The target was a bacterial transglycosylase SLT domain-containing protein.

Target sequence: MWPSLKRRTPQKKPTTKLALGNPRQWLKNSARRWSMIALPDCVPEIADYYQVPIEIVAAVRLQESGSRGQLVGRIGPNKNGTYDLGAMQVNTWWLDQETNRNYLQQWGITERELLENECTNFAVGTWILYDNITRYGEWEAALAAYNAGSPNSPAGQQYANEVLATLGDQYQ

Starting nanobody, numbered sequentially along the chain: QVQLQESGGGLVQPGGSLRLSCAASGDVLILLPVGWYRQSPGKQRELVATIIGGVSLNHVYSVKGRFTISRENAKNAWYLQMNSLKPEDTGVYYCHALSSLGTHSWGQGTQVTVSS

A model of the two together, with the target as the first chain:
């Protein structure tokens, strides 16, 4: 069980001009909208490697961009004292040697690497999505766990609903 | 349970190339990062390269730009392409994987010797 939670503040979202506007739900269901997000050239291969749909990777990247797409940095602290790192906002629990037996430093992946190498950041984030979908069997649960460490948190479920709202119904 | 088997080591002249292979059998946890370590004479084993999701990382400064890790999931295999070999690259090379249960698996090692 993941430790409790990178938690998004449950606040009023800043309005973004990128496709996240609430009055345009039918535009959010168009596969072409999020395919126009600029992703690093490494991401299609990463998504194929983990068999995670690239549109889900893009939707998560967009959701994690926050108010201005500035979330390529070290953001936090979260309530549990953790931080979220880089483009996919990888939580520092993945670097916690005391509680996570799969801690990333065993592979030479450090906090600095996650912040400074965007391709490594996407690879880790996409791997986490893969691990979640294989564990939970459906994207709503996998996305909730991506945000909250478990599929059962109301905050994680809201995050999952927001991500899925930018995608077609095939992921529900 | 993962079992790892290295191959491809040998004697090579400075400036030469070798390609090491790691074959994995058993429970495939290859979706986690995998890597290559080496142990030079009189030194501790050190992490050389890792690969996650098709993204390779080099962890030894002197091999940057010369060694490339790659992976073939369909064959449960990963590789270390070693170019422009130098005598200081001499050592035993081990492939390494981490299971989803946190268990470290190592191959038996393959000797790489770089000498004129």
């Amino acid at each position: 069980m993941w430790p409790s939670l990178k938690r998004r503040t449950p606040q009023k979202k800043p309005t973004t001009k990128l496709a996240l506007g609430n009055p345009r739900q039918w535009l959010k269901n168009s596969a072409r909208r999020w395919s126009m997000i600029a992703l690093p050239d490494c991401v299609p291969e990463i998504a194929d490697y983990y068999q995670v749909p690239i549109e889900i990777v893009a939707a998560v990247r967009l959701q994690e961009s926050g108010s201005r797409g500035q979330l390529v940095g070290r953001i936090g602290p979260n309530k549990n004292g953790t931080y979220d790192l880089g483009a996919m906002q990888v939580n520092t629990w993945w670097l916690d040697q005391e509680t996570n037996r799969n801690y990333l430093q065993q592979w030479g992946i450090t906090e600095r690497e996650l912040l400074e190498n965007e391709c490594t950041n996407f690879a880790v984030g996409t791997w986490i999505l893969y691990d979640n979908i294989t564990r939970y069997g459906e994207w709503e649960a996998a996305l909730a766990a991506y945000n909250a460490g478990s599929p059962n948190s109301p905050a994680g479920q809201q995050y999952a609903n927001e991500v899925l709202a930018t995608l077609g119904d095939q992921y529900q | 349970q993962v079992q790892l088997q290295e191959s491809g080591g040998g004697l090579v002249q400075p400036g030469g190339s070798l390609r090491l292979s790691c074959a994995a059998s058993g429970d495939v946890l290859i979706l986690l990062p995998v890597g290559w370590y080496r142990q030079s004479p009189g030194k501790q084993r050190e992490l050389v390269a890792t690969i996650i999701g098709g993204v390779s990382l080099n962890h030894v400064y002197s091999v940057k730009g010369r060694f490339t890790i790659s992976r073939e999931n369909a064959k449960n295999a990963w590789y270390l392409q070693m170019n422009s070999l130098k005598p200081e690259d001499t050592g035993v090379y081990y492939c390494h994987a981490l299971s989803s249960l946190g268990t470290h698996s190592w191959g038996q090692g393959t000797q790489v010797t770089v000498s004129s």

All complexes described here were modelled, so the binding outcomes drawn from them are predictions rather than measurements.

## Round 1: position 52

Swapping I to F at position 52, in CDR2, reduced predicted binding. Both side chains rested against the target's I109, A123 and V124. Since the partners were the same, this hydrophobic patch probably suited a compact, branched side chain better than a flat ring.

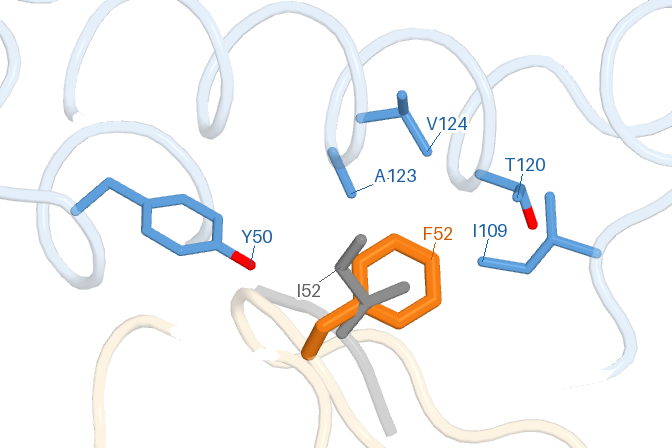
I to F at position 52 near target I109, A123 and V124, with the old side chain gray, the new one orange and target residues blue. Only one of the repeated predictions is pictured each time, with dashes for its possible hydrogen bonds; the text counts only contacts that most of the models share.

## Round 2: positions 57 and 100

L to Q at position 57 and S to Q at position 100 gave a variant that was far inferior by the score. In CDR2, L57 had lain against target I109 and E113, while S100 in CDR3 only grazed target N102. The variant could not be placed reliably. Losing leucine's nonpolar contact was a plausible cause, though the swaps were not separated.

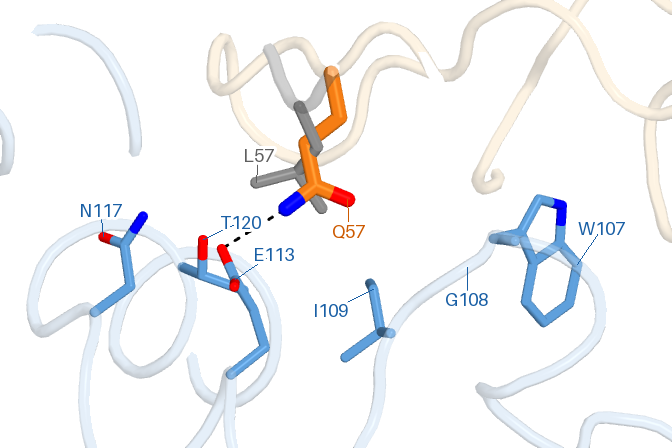
L to Q at position 57, near target I109 and E113.

## Round 3: positions 53 and 99

With G to D at position 53 and S to N at position 99, predicted binding fell sharply. The backbone of G53 in CDR2 had hydrogen-bonded to target Y50, whereas S99 in CDR3 hardly met target N102. No dependable complex emerged. A side chain at 53 may have obstructed that close backbone approach.

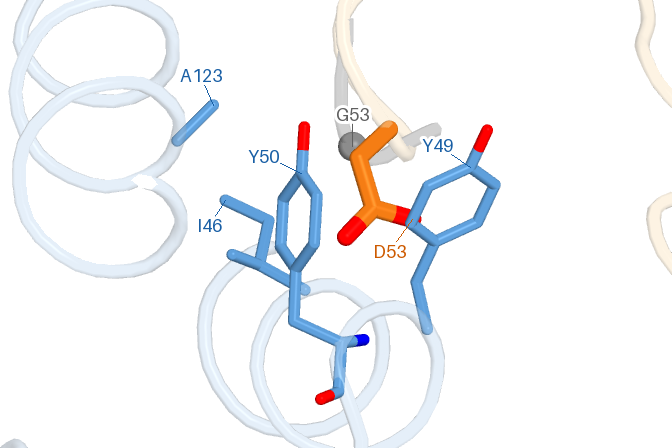
G to D at position 53, laid onto the earlier pose, near target Y49 and Y50.

## Round 4: positions 52 and 97

I to W at position 52 and A to T at position 97 were expected to make a much weaker binder. The binding orientation became uncertain. Tryptophan may have overfilled the patch at target I109, A123 and V124, echoing the phenylalanine result. The swap at CDR3's A97, which had brushed target W107, could also have contributed.

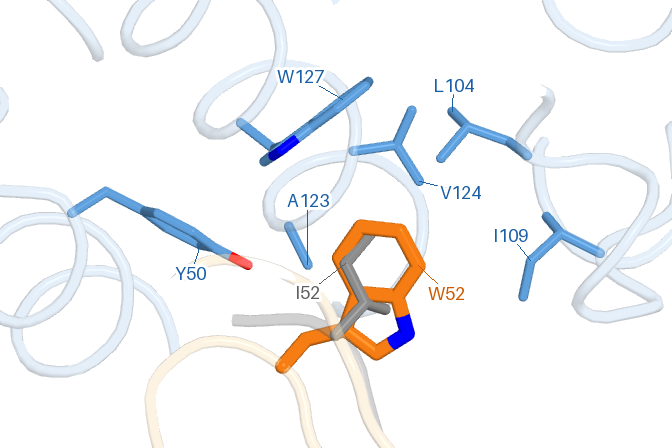
I to W at position 52, near target I109, A123 and V124.

## Round 5: position 57

Changing L to M at position 57 greatly reduced predicted binding. Leucine's contacts with target I109 and E113 gave way to an unresolved interface. Methionine is also hydrophobic, but unbranched and more flexible, so this result and the glutamine variant suggested that leucine's shape mattered.

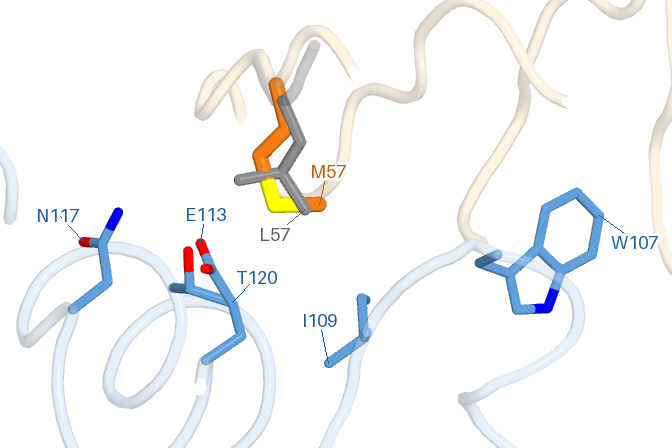
L to M at position 57, near target I109 and E113.

## Round 6: position 104

H to E at position 104, in CDR3, was far superior by the score, and the variant became the current lead. Histidine had hydrogen-bonded to target Q106, which glutamate only skimmed. The binder's I52 also lost contact with target A123, and its framework R71 lost a hydrogen bond to target Y49. These contacts did not explain the gain.

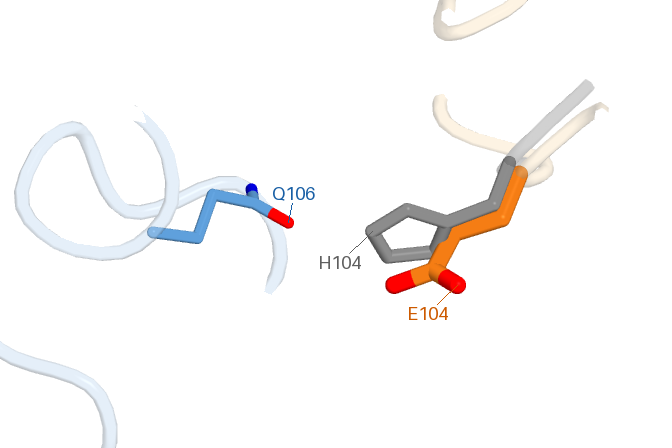
H to E at position 104, beside target Q106.

## Round 7: position 53

On the current lead, G to K at position 53 was expected to give a much weaker binder. Glycine's backbone had bonded to target Y50, but with lysine no trustworthy arrangement was found. Variants with either charge here had now fared badly, pointing to limited room or a need for glycine's backbone flexibility.

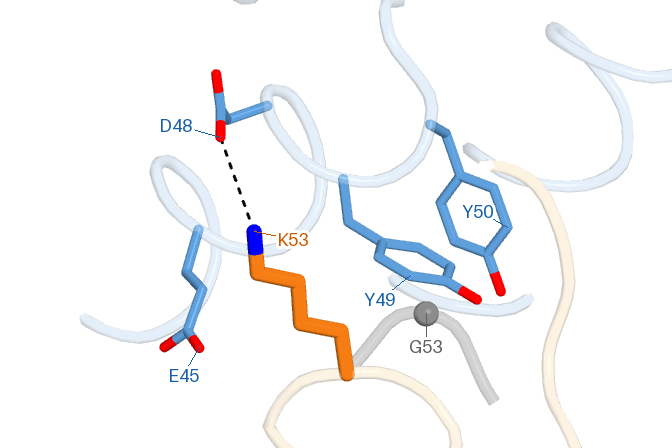
G to K at position 53, near target E45, D48, Y49 and Y50.

## Round 8: positions 32 and 54

Predicted binding improved with L to Q at position 32 and G to V at position 54, and both were carried forward. In CDR2, G54 had scarcely reached target Y49, whereas valine nestled against target E45, I46 and Y49. In CDR1, L32 had lightly touched target W127, and glutamine was similarly peripheral at target W107 and W127.

The binder regained both contacts lost in round 6, and its P33 met target W127, although its I30 lost a backbone bond to target Y49. Valine's added nonpolar surface was a likely benefit, but it was not tested alone.

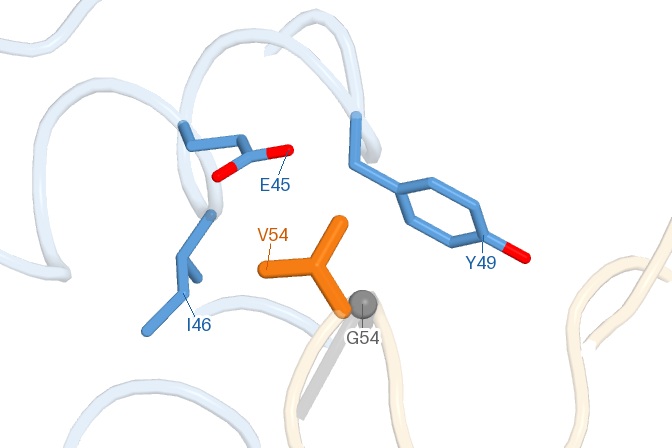
G to V at position 54, near target E45, I46 and Y49.

## Round 9: positions 28 and 31

V to I at position 28 and L to F at position 31, both in CDR1, left predicted binding essentially unchanged, so the current lead stayed. Neither residue at 28 made lasting contact. Phenylalanine at 31 lay against target Y49, Y50 and Y130 just as leucine had, apparently gaining little from its ring.

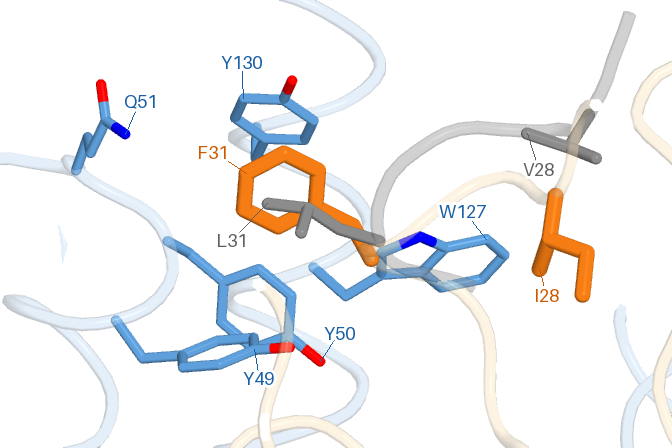
L to F at position 31 and V to I at position 28, with target Y49, Y50 and Y130.

## Round 10: positions 29, 31 and 33

Three CDR1 swaps, L to P at position 29, L to F at position 31 and P to A at position 33, yielded what was expected to be a stronger binder. It became the current lead.

Position 29 gave up faint contacts with target N102 and W127. Position 31 traded its packing against the tyrosines for a backbone hydrogen bond to target Y49, while the binder's I30 moved against target Y49, Y50 and Q51. A33 kept proline's contact with target W107 but not with W127. Framework R71 and N73 lost hydrogen bonds to target Y49. Proline restricts backbone shape, so relocating it may have reseated the loop, though no single swap could be credited.

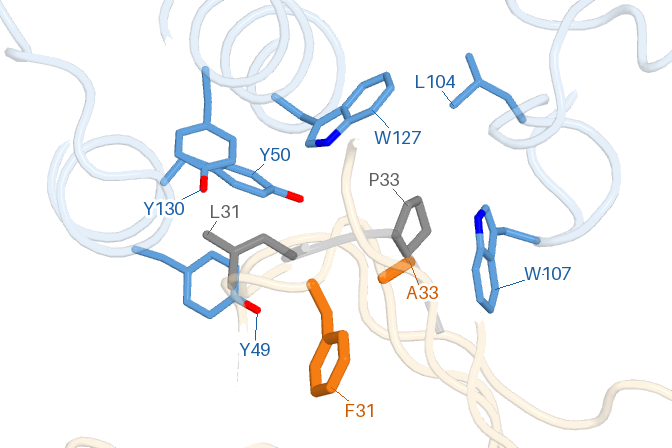
L to F at position 31 and P to A at position 33, with target Y49, Y50, W107 and W127.

## Round 11: positions 32, 34 and 98

Q to R at position 32, V to D at position 34 and L to T at position 98 were together far inferior by the score. In the current lead, Q32 hydrogen-bonded to target N102 and W107, and through its backbone to target Y50. Arginine merely brushed target W107, and aspartate at 34 lost valine's slight touch there. In CDR3, L98 had covered target R101, N102 and W107, while threonine met target Y103 and W107. The dismantled glutamine network was one likely cost.

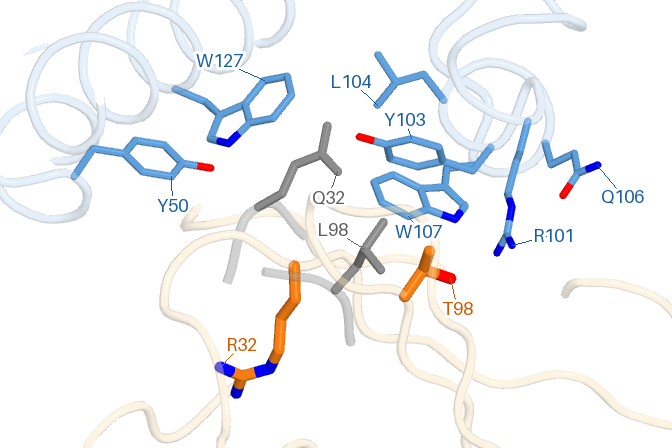
Q to R at position 32 and L to T at position 98, with target Y50, R101, Y103 and W107.

## Round 12: positions 32, 54 and 99

Predicted binding was reduced by Q to K at position 32, V to T at position 54 and S to D at position 99. Lysine formed a salt bridge with target D131 and kept the backbone bond to target Y50, but lacked glutamine's bonds to target N102 and W107. The more polar threonine lost valine's contact with target I46, and aspartate lost serine's backbone bond to target N102. The binder's R71 also lost a salt bridge with target E45. The new charge pair apparently could not offset these losses.

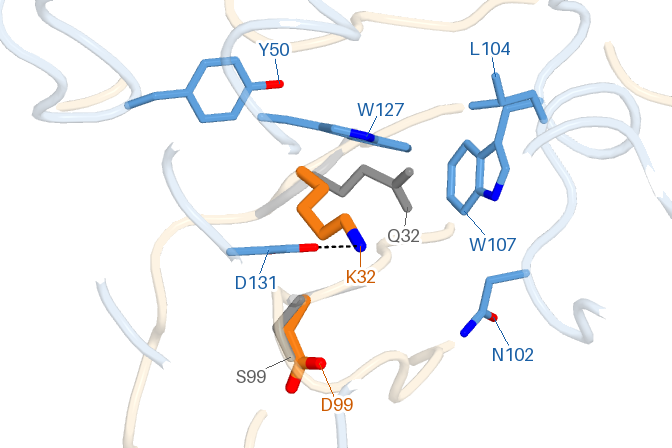
Q to K at position 32 and S to D at position 99, with target Y50, N102, W107 and D131.

## Round 13: position 97

A to M at position 97 was expected to produce a much weaker binder. Alanine had just reached target W107, but methionine made no steady contact and the binder shifted. Its F31 found new aromatic partners, yet F31 and Q32 lost their backbone bonds to target Y49 and Y50. The extra bulk may have disturbed the loops indirectly.

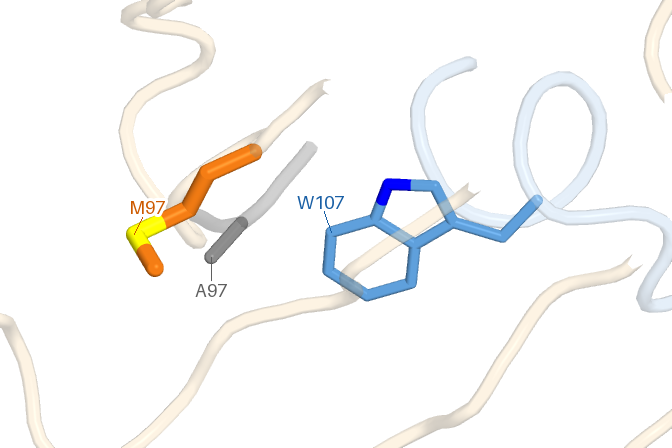
A to M at position 97, with target W107.

## Round 14: positions 97 and 100

Pairing A to L at position 97 with S to A at position 100 cut predicted binding steeply. Leucine made no lasting contact, the binder again shifted, and the same CDR1 backbone bonds disappeared, consistent with a need for a small residue at 97. Alanine at 100 still touched target W127, but lacked serine's hydrogen bond to it and its contact with target D131.

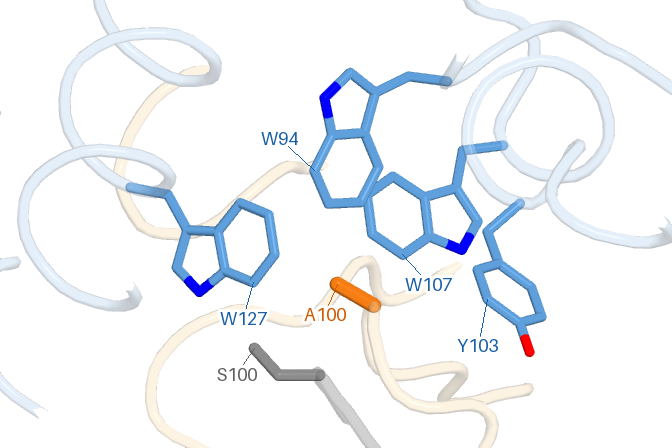
S to A at position 100, with the old binder laid onto the new pose, near target W107 and W127.

## Round 15: positions 53 and 101

The variant with G to I at position 53 and L to E at position 101 was far inferior by the score. It could not be positioned with confidence. CDR3's L101 had only skirted target N102 and R135, whereas G53 had supplied the backbone bond to target Y50. That a nonpolar replacement also fared badly supported a need for glycine, although the swap at 101 may have contributed.

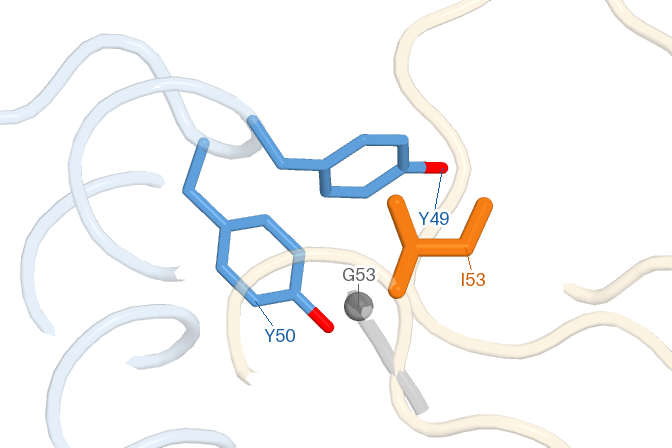
G to I at position 53, laid onto the earlier pose, near target Y49 and Y50.

## Round 16: positions 28 and 33

V to T at position 28 and A to P at position 33 lowered predicted binding. Position 28 stayed clear of the target, and proline touched target W107 as alanine had. However, the binder's I30 left target Y49, Y50 and Q51, and its F31 returned to the tyrosines. This partly reversed round 10, suggesting that proline at 33 favored the earlier loop arrangement.

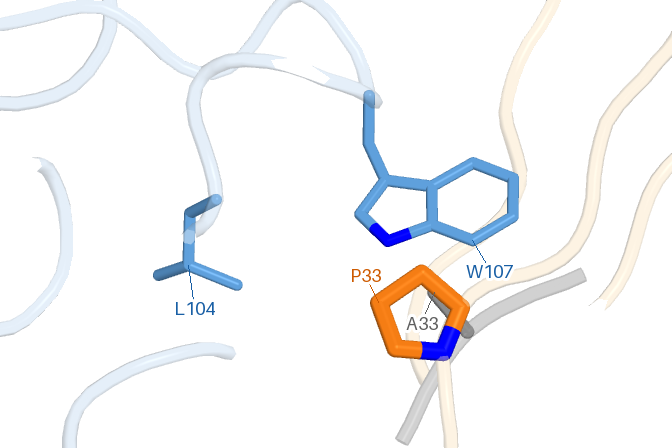
A to P at position 33, near target L104 and W107.

## Round 17: positions 50, 54 and 104

T to Y at position 50, V to D at position 54 and E to Q at position 104 were expected to give a far weaker binder. No credible complex resulted. In CDR2, T50 had lain against target W107 and bonded to its backbone, where tyrosine may have been too large. Aspartate put a negative charge near target E45, and glutamine could not keep the salt bridge that E104 made with target R101 in the current lead. Any of these could have been responsible.

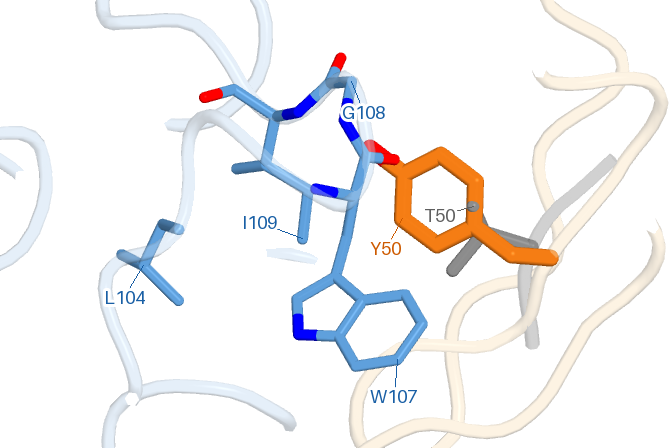
T to Y at position 50, laid onto the earlier pose, near target W107, G108 and I109.

## The best design and what the target wants

The round 10 design was the overall best, with a confidently modelled interface and much better predicted binding than the start. It carried P29, F31, Q32, A33, V54 and E104.

Final sequence: QVQLQESGGGLVQPGGSLRLSCAASGDVPIFQAVGWYRQSPGKQRELVATIIGVVSLNHVYSVKGRFTISRENAKNAWYLQMNSLKPEDTGVYYCHALSSLGTESWGQGTQVTVSS

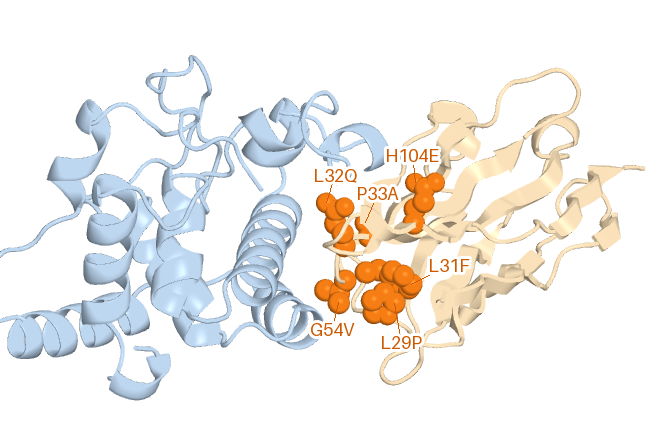
The final complex, with the target pale blue, the binder pale orange and side chains that differ from the start as orange spheres.

The predictions favored branched, nonpolar side chains in CDR2: I52 against target I109, A123 and V124, V54 and V55 around target I46, and L57 against target I109. Target W107 was a hub, surrounded by the binder's A33, L47, T50, H96 and L98. The binder's I30 covered the target's tyrosines, while the backbones of F31, Q32 and G53 bonded to target Y49 or Y50.

The favored polar partners were Q32 for target N102 and W107, S100 for target W127, R71 for target E45 and E104 for target R101. Of the adopted swaps, only glutamate at 104 was tested alone.

The predictions argued against any side chain at 53, aromatic rings at 52, unbranched replacements at 57 and bulk at 97. Less certainly, because they came with other swaps, they disfavored positive charge at 32, proline at 33, a large ring at 50 and polar residues at 54.